User: The target is an N-acetyltransferase domain-containing protein from bacteria.

Target sequence: MAAPLNVAERLGLPRVGGRFRLEAGPEPRGPVLVVSLEDGQVAGTIGLEEGEGPSALLIRSLCIEEGRRSYGAGSEAARLLLRAAFTSDFRTVRAWAPGERGLALYFWVRMGLRPLHGEGPDGGIWLERRRAE

Starting minibinder: MASKKFKKFLKEIIKGDFKKKNMTPEEKASILASAYFKISRSGKGSSPEVREILDALYELLDELAEEDDDDDDF

The two are predicted to dock like this:
């Protein structure tokens, strides 16, 4: 049996869009890198995991470096990731909104995700977007 | 059907309150999301009444997001 592809391989990284390129990080199961096309520097990271099903992707975190957060950088990185996921073999994407951080919940709603019912660990909430048929 | 009427009624009350208080989009998003977290944590999560309230809050957040995404301010 061939070893299962990691998340970065399944996403078909690298992927380019807008100001950014998403790249596999140095560790096989580490975060994906958000790289600025303007200067080639890492602008942020996206923490990813495989979900319970073979077609589910979990976004555990999305972080843009402090000096690069203006002008919708987080939204562009998230939209690029979502496009990468839905143009590969993923059917669902879930994202984590930690408790007491209401703007994280709103951020993922703006990315087209819908909150799932029930409380997640530590009082946070998972959101989900399914691939359009 | 009754659940659709309840959600619509609740959403109109909340929108009316936001308009009366002249809230900014950021204030609306913060209030709606905070309410969502608090209700989600205090309920059993599967109660039909709790889910109707959570659905109403989500729908208001989604409507607000459509206003922001259409303008693509980032």
């Amino acid at each position: 049996m061939a070893a299962p592809l990691n998340v970065a391989e399944r996403l078909g990284l690298p992927r380019v869009g807008g100001r950014f390129r998403l790249e596999a990080g140095p560790e096989p199961r580490g975060p994906v890198l958000v790289v600025s096309l303007e200067d080639g520097q890492v602008a942020g990271t996206i923490g990813l995991e495989e979900g319970e099903g073979p077609s589910a992707l979990l976004i555990r975190s999305l972080c843009i470096e402090e000096g690069r957060r203006s002008y919708g950088a987080g939204s562009e990185a998230a939209r690029l990731l979502l496009r990468a996921a839905f143009t590969s073999d993923f059917r669902t994407v879930r994202a984590w909104a930690p408790g007491e951080r209401g703007l994280a919940l709103y951020f993922w709603v703006r990315m087209g995700l819908r909150p799932l019912h029930g409380e997640g660990p530590d009082g946070g909430i998972w959101l989900e977007r399914r691939r359009a048929e | 059907m009754a659940s659709k009427k309840f959600k619509k009624f609740l959403k109109e009350i909340i929108k009316g309150d936001f308009k009366k208080k002249n809230m900014t989009p950021e204030e609306k998003a913060s209030i709606l999301a905070s309410a969502y977290f608090k209700i989600s944590r205090s309920g059993k999560g599967s109660s039909p009444e709790v889910r109707e309230i959570l659905d109403a809050l989500y729908e208001l957040l989604d409507e607000l997001a459509e206003e922001d995404d259409d303008d693509d301010d980032f």

Expert: Every structure and every effect on binding here is a computational prediction, not a measurement.

User: What happens with leucine in place of the binder's Tyr36, aspartate in place of Leu64 and valine in place of Ala65?

Expert: This variant is computed to be strongly unfavorable. Tyr36, in helix 2, lies against the target's hydrophobic Leu105, Pro115 and Ile125, while Leu64 and Ala65, in helix 3, meet target Tyr106 and Arg110. The variant has no reliable pose, so lost hydrophobic packing is only a plausible cause.

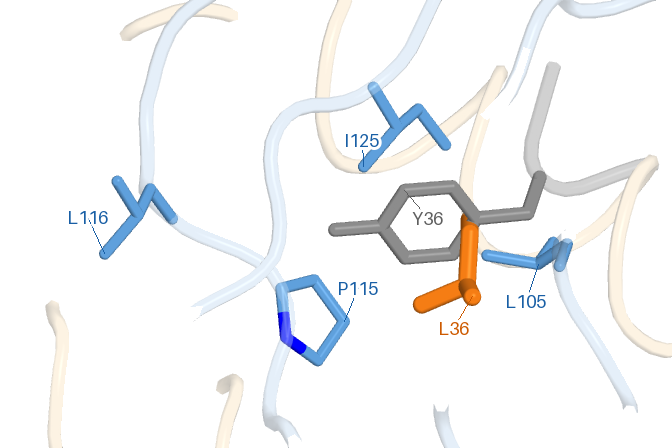
Leucine (orange) in place of binder Tyr36 (gray), with target Leu105, Pro115 and Ile125 (blue). In every panel, a dashed line is a polar contact in that particular model; the text follows the consensus of the predictions, so the two can differ.

User: And valine in place of Ala65, with leucine in place of both Asp69 and Phe74?

Expert: That is also computed to be highly unfavorable, with no dependable placement. Binder tail residues Asp69 and Phe74 have no stable contacts to lose. Branched valine may fit poorly beside target Arg110, but its effect isn't isolated.

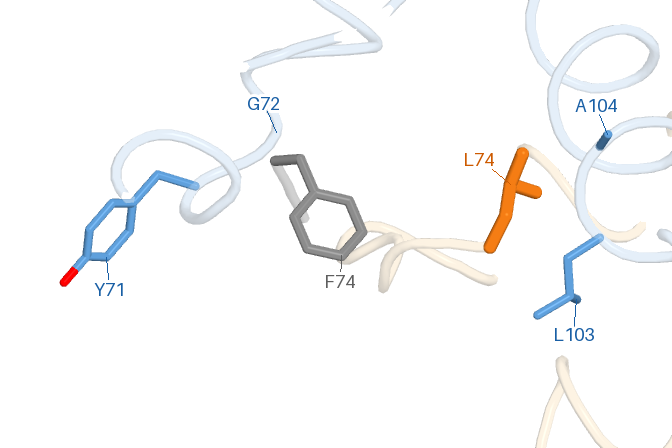
Leucine in place of Phe74, overlaid on the parent's pose near target Tyr71, Gly72 and Leu103.

User: What about aspartate in place of Ala29, histidine in place of Arg51 and asparagine in place of Phe74?

Expert: The set is computed to be very unfavorable. In the parent sequence, Ala29 touches target Tyr106 and Arg51 rests on target His117. Burying a charge against that tyrosine could be costly, though the variant's position is too uncertain to tell.

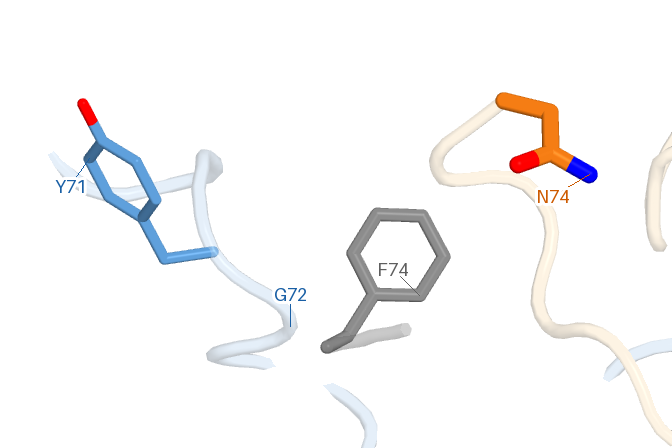
Asparagine in place of Phe74, overlaid on the parent's pose beside target Tyr71 and Gly72.

User: Phenylalanine in place of Arg51, methionine in place of Asp55 and serine in place of Ala65?

Expert: These helix 3 mutations are computed to be sharply unfavorable. Originally, Arg51 meets target His117, Asp55 grazes it, and Ala65 touches target Arg110. No trustworthy complex emerges, and the old contacts don't single out a cause.

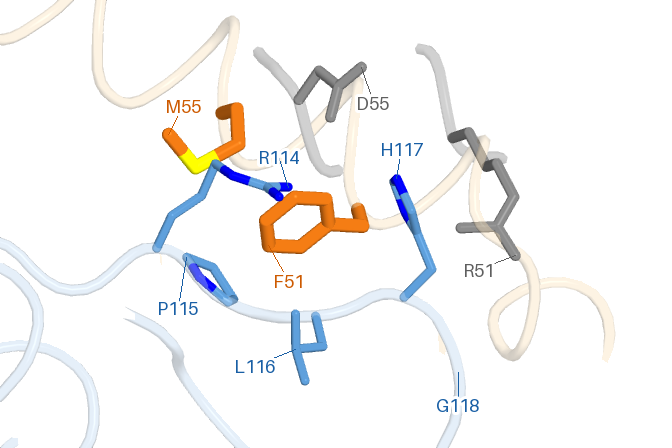
Phenylalanine in place of Arg51 and methionine in place of Asp55, overlaid on the parent's pose near target Arg114 and His117.

User: How about phenylalanine in place of Tyr36, tyrosine in place of Phe37 and aspartate in place of Ser40?

Expert: This is computed to be unfavorable. Binder Phe36 keeps the hydrophobic contacts of Tyr36, and Asp40 hydrogen-bonds to the backbone of target Gly118. However, Tyr37 loses the old ring's packing against target Ala97, Pro98, Gly102 and Leu105, which may outweigh the new bond.

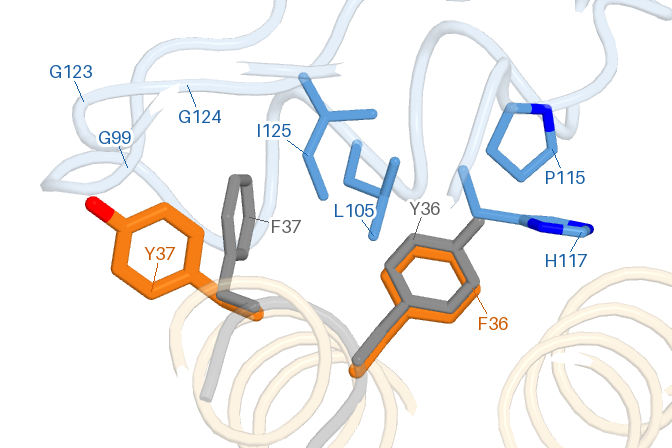
Tyrosine in place of Phe37 and phenylalanine in place of Tyr36, with target Gly99, Leu105 and Ile125.

User: Suppose tyrosine in place of Phe37 comes with glutamate in place of Arg41 and lysine in place of Ala65?

Expert: The result is computed to be about neutral, so the parent sequence stays. Here Tyr37 keeps most of the ring's packing and hydrogen-bonds to the backbone of target Ala97 and Pro98. Lys65 still touches target Arg110, but Glu41 loses the arginine's contacts with target Glu119 and Gly123. Gains and losses may cancel.

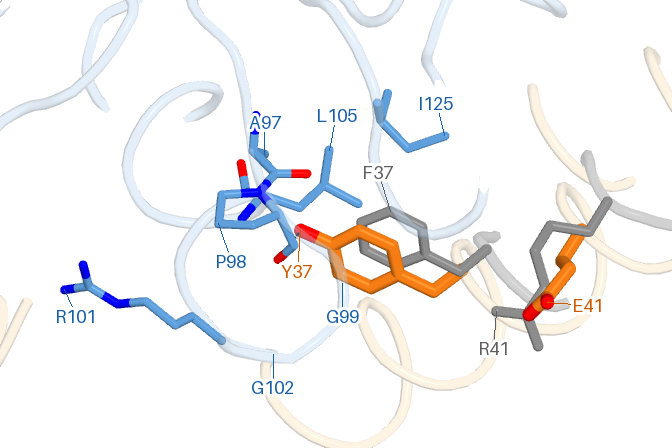
Tyrosine in place of Phe37 and glutamate in place of Arg41, with target Ala97, Pro98 and Gly102.

User: Glutamate in place of Tyr36, alanine in place of Phe37 and serine in place of Leu64?

Expert: Together they are computed to be strongly unfavorable. Glu36 keeps its neighbors and hydrogen-bonds to target His117, but Ala37 makes no lasting contact, Ser64 only brushes target Tyr106, and the binder shifts. Removing so much nonpolar surface probably unseats it.

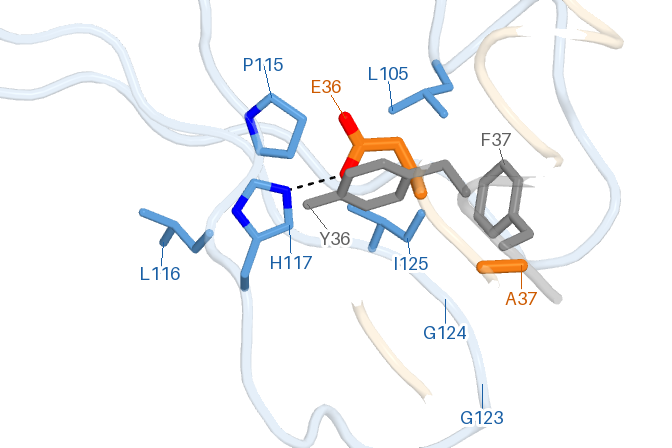
Alanine in place of Phe37 and glutamate in place of Tyr36, with target Leu105, His117 and Ile125.

User: What of phenylalanine in place of Tyr36, tyrosine in place of Phe37 and arginine in place of Leu61?

Expert: This variant is computed to be highly unfavorable and lacks a settled pose. The same aromatic pair retains a pose alongside Asp40, so suspicion falls on Arg61, which puts a charge where leucine lies against target Tyr106.

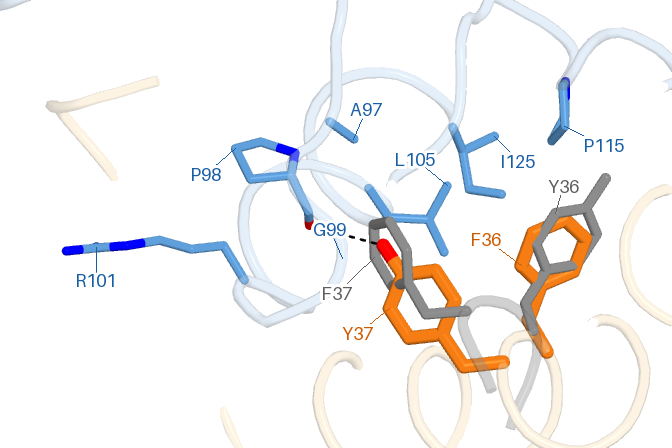
Tyrosine in place of Phe37 and phenylalanine in place of Tyr36, with target Pro98, Leu105 and Pro115.

User: Leucine in place of Ala29, glutamine in place of Tyr58 and phenylalanine in place of Leu61?

Expert: The combination is computed to be very unfavorable, with no credible docking. It removes the helix 3 ring that covers target Val109, Arg114 and Pro115, and enlarges two side chains facing target Tyr106. Either lost packing or crowding could be responsible.

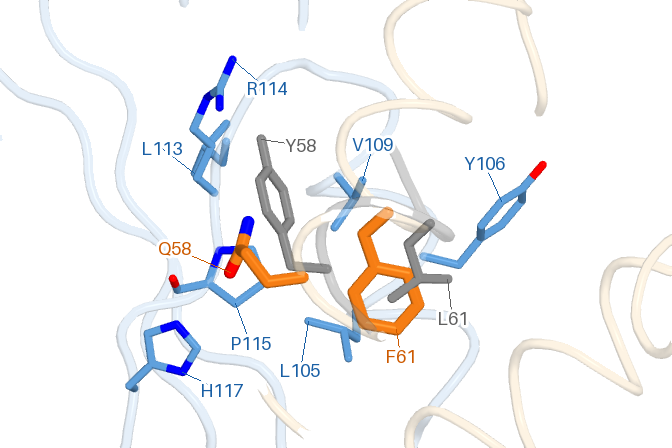
Glutamine in place of Tyr58 and phenylalanine in place of Leu61, with target Tyr106, Val109 and Arg114.

User: And glutamine in place of both Asp55 and Asp69, with leucine in place of Ala65?

Expert: That is computed to be heavily unfavorable, leaving the binder's placement unresolved. Neither aspartate makes much contact, though their charge may complement the target's arginines. Leucine might also fit poorly against target Arg110, but size alone is a doubtful explanation, since the neutral variant accommodates lysine there.

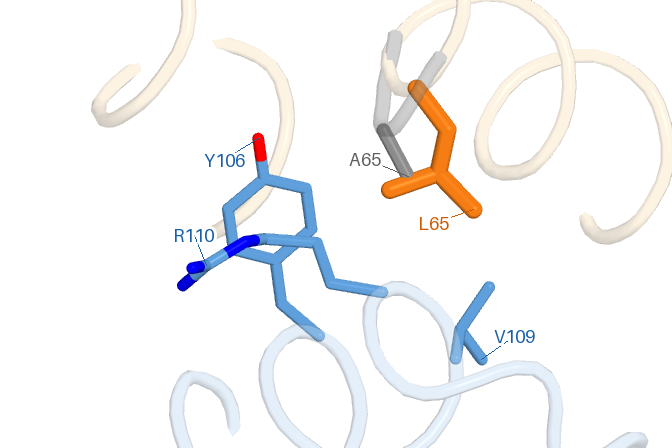
Leucine in place of Ala65, with target Tyr106, Val109 and Arg110.

User: What about arginine in place of Phe37, with tyrosine in place of both Asp73 and Phe74?

Expert: This is computed to be favorable and becomes the parent sequence. Arg37 trades broad packing for contact with target Gly102, including a hydrogen bond to its backbone. The binder's tail now engages: Tyr73 meets target Arg101, Leu103 and Ala104 and bonds to the Leu103 backbone, while Tyr74 lies against target Leu62, Arg101 and Phe107. Binder Asp70 gains salt bridges to target Arg79 and Arg110. Tyrosines offer both packing and hydrogen bonding and may anchor the tail, though no mutation is isolated.

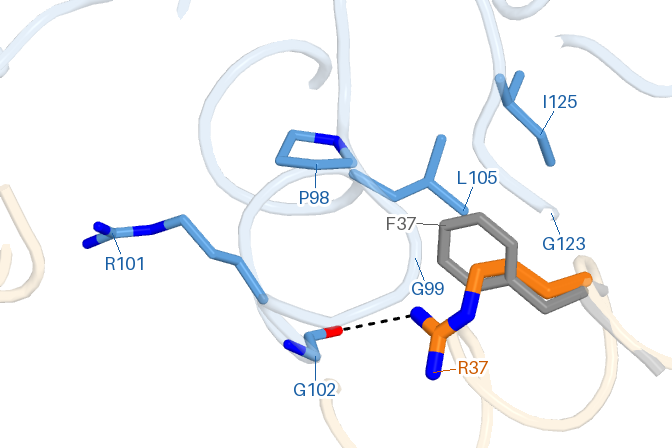
Arginine in place of Phe37, with target Gly99, Gly102 and Leu105.

User: Leucine in place of Met23, arginine in place of Glu26 and aspartate in place of Glu52?

Expert: These are computed to be favorable, and all three carry forward. Arg26, in helix 2, touches target Leu103 as glutamate does, while binder positions 23 and 52 remain without stable contacts. Elsewhere, binder Asp68 gains a salt bridge to target Arg110, and Asp70 exchanges its salt bridges for a backbone hydrogen bond to that arginine. The contacts don't clearly explain the gain.

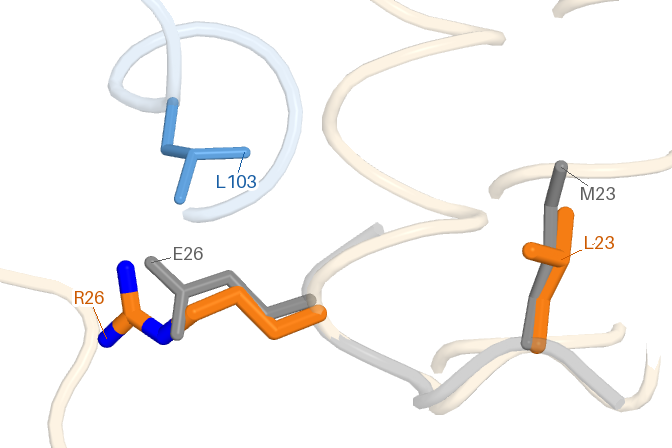
Arginine in place of Glu26 and leucine in place of Met23, with target Leu103.

User: Histidine in place of Ser40, phenylalanine in place of Gly45 and alanine in place of Asp62?

Expert: The variant is computed to be roughly neutral and isn't kept. His40 bonds to the backbone of target Leu116 and Gly118, and loop residue Phe45 reaches target His117 and Gly118. Binder Ala33 and Arg41 lose packing against target Leu105 and Glu119, respectively, perhaps offsetting those additions.

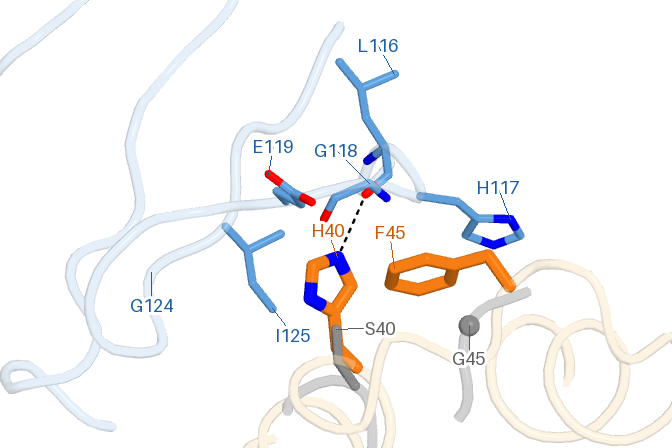
Histidine in place of Ser40 and phenylalanine in place of Gly45, with target Leu116, His117 and Gly118.

User: How about arginine in place of Tyr36, valine in place of Arg41 and lysine in place of Tyr74?

Expert: They are computed to be strongly unfavorable. Arg36 leaves the hydrophobic patch and bonds to the backbone of target Gly123, Val41 cannot keep the salt bridge to target Glu119, and Lys74 loses the tyrosine's packing. The binder shifts, plausibly because helix and tail lose anchors together.

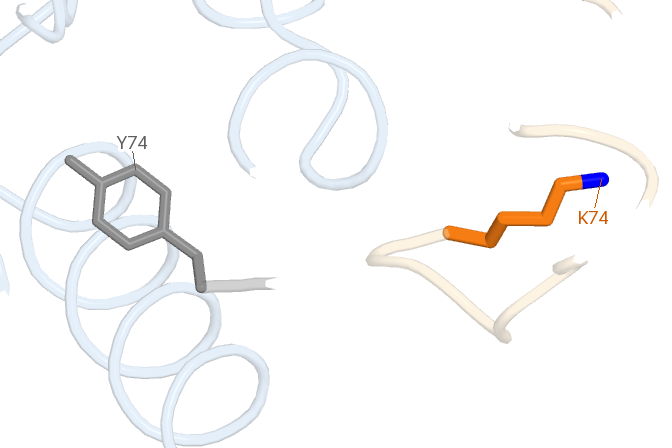
Lysine in place of Tyr74, with the parent binder overlaid on the new pose.

User: Glutamate in place of Tyr58, alanine in place of Asp71 and methionine in place of Tyr73?

Expert: This set is computed to be very unfavorable. Glu58 gains a salt bridge to target Arg114 but loses contact with target Val109. Ala71 gives up salt bridges to target Arg79 and Arg110, and Met73 loses the ring's contacts with target Leu103, Tyr106, Phe107 and Arg110. New charge pairing apparently cannot replace all that.

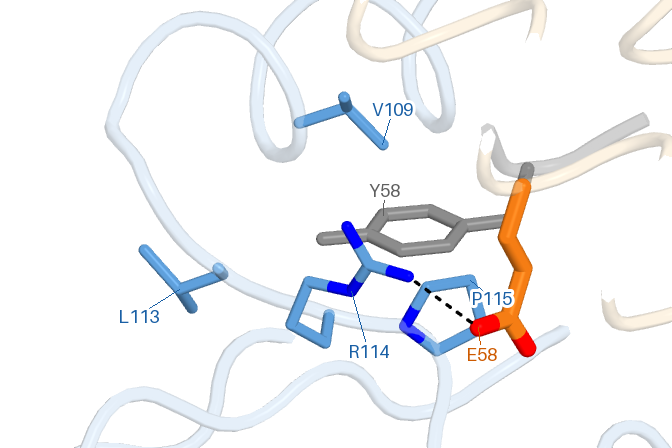
Glutamate in place of Tyr58, with target Val109, Arg114 and Pro115.

User: Isoleucine in place of Arg37, histidine in place of Ser40 and methionine in place of Leu61?

Expert: The outcome is computed to be unfavorable. Ile37 touches target Gly99 and Leu105, His40 bonds to the backbone of target Gly118, and Met61 meets target Leu105 and Tyr106. Losing Arg37's hydrogen bond to target Gly102 and binder Asp68's salt bridge to target Arg110 may matter more.

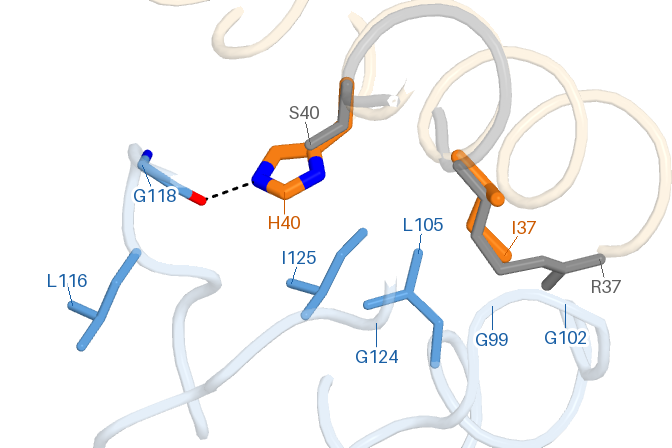
Isoleucine in place of Arg37 and histidine in place of Ser40, with target Gly99, Leu105 and Gly118.

User: What about leucine in place of both Arg26 and Tyr36, with arginine in place of Ala65?

Expert: That is computed to be sharply unfavorable, without a reliable pose. Leu36 may cover target Leu105, Pro115 and Ile125 less well than a ring, and Arg65 could repel target Arg110. The effect of changing Arg26, beside target Leu103, can't be separated out.

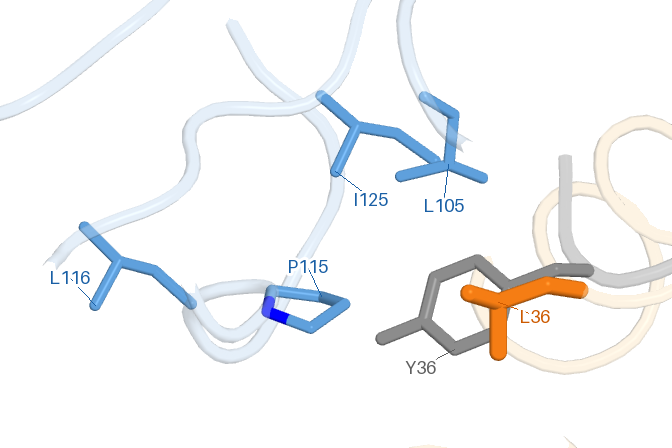
Leucine in place of Tyr36, with target Leu105, Pro115 and Ile125.

User: Lysine in place of Tyr36, leucine in place of Ala65 and threonine in place of Tyr73?

Expert: These mutations are computed to be highly unfavorable, and the binding position is uncertain. Lys36 brings charge to a hydrophobic patch, while Thr73 is probably too small to span target Leu103, Tyr106 and Phe107. Leu65 may add to the cost beside target Arg110.

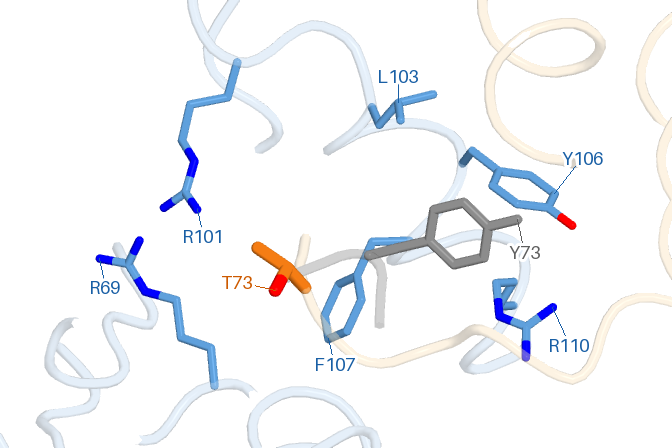
Threonine in place of Tyr73, overlaid on the parent's pose near target Leu103, Tyr106 and Phe107.

User: And phenylalanine in place of Tyr58, alanine in place of Leu61 and isoleucine in place of Leu64?

Expert: This variant is computed to be strongly unfavorable, with no convincing complex. Both leucines lie against target Tyr106, so shortening one and reshaping the other may loosen that packing. Phe58 also lacks the hydroxyl of the ring beside target Arg114, with unknown effect.

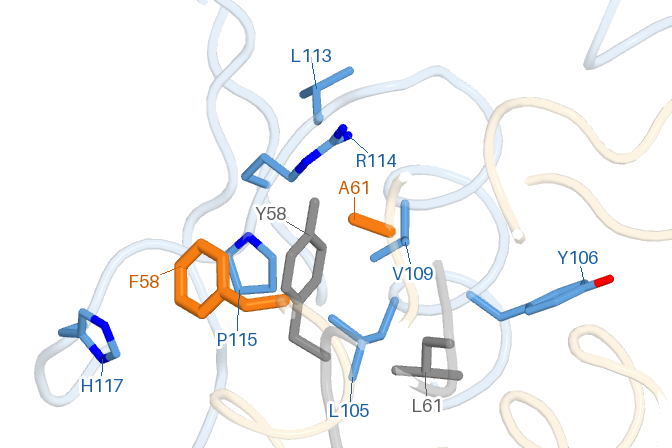
Phenylalanine in place of Tyr58 and alanine in place of Leu61, with target Tyr106, Val109 and Arg114.

User: Which design comes out best, and what does this target want?

Expert: The best carries Leu23, Arg26, Arg37, Asp52, Tyr73 and Tyr74. It is computed to be far more favorable than the start, with a confidently predicted interface.

Final sequence: MASKKFKKFLKEIIKGDFKKKNLTPREKASILASAYRKISRSGKGSSPEVRDILDALYELLDELAEEDDDDDYY

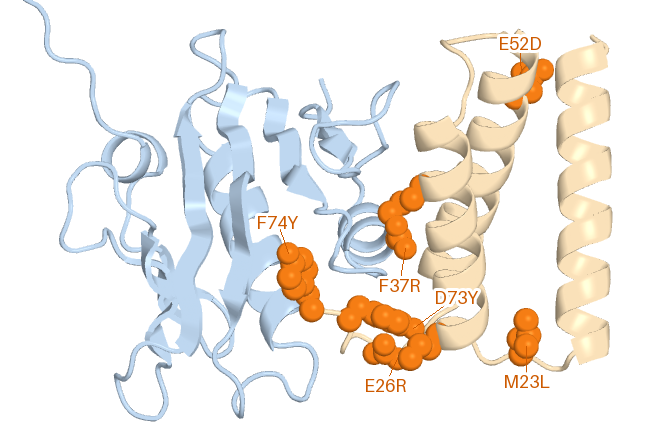
The final complex, with the target pale blue, the binder pale orange and side chains that differ from the start as orange spheres.

Because the mutations come in groups, preferences at single positions are inferences. On helix 2, the predictions favor an aromatic residue at 36 against target Leu105, Pro115 and Ile125, and arginine at 41 beside target Glu119. Position 37 appears to suit a large side chain that packs or hydrogen-bonds around target Gly102. On helix 3, they favor Tyr58 over target Val109, Arg114 and Pro115, and leucines at 61 and 64, which join the small Ala29 around target Tyr106.

In the tail, they favor aspartates at 68 and 71 facing the target's Arg79 and Arg110 patch, with tyrosines at 73 and 74 around target Phe107. They argue against stripping these aromatic rings, putting charge at binder positions 29, 36, 61 or 64, or sacrificing packing for a new polar contact. At 65, alanine remains the safest predicted choice.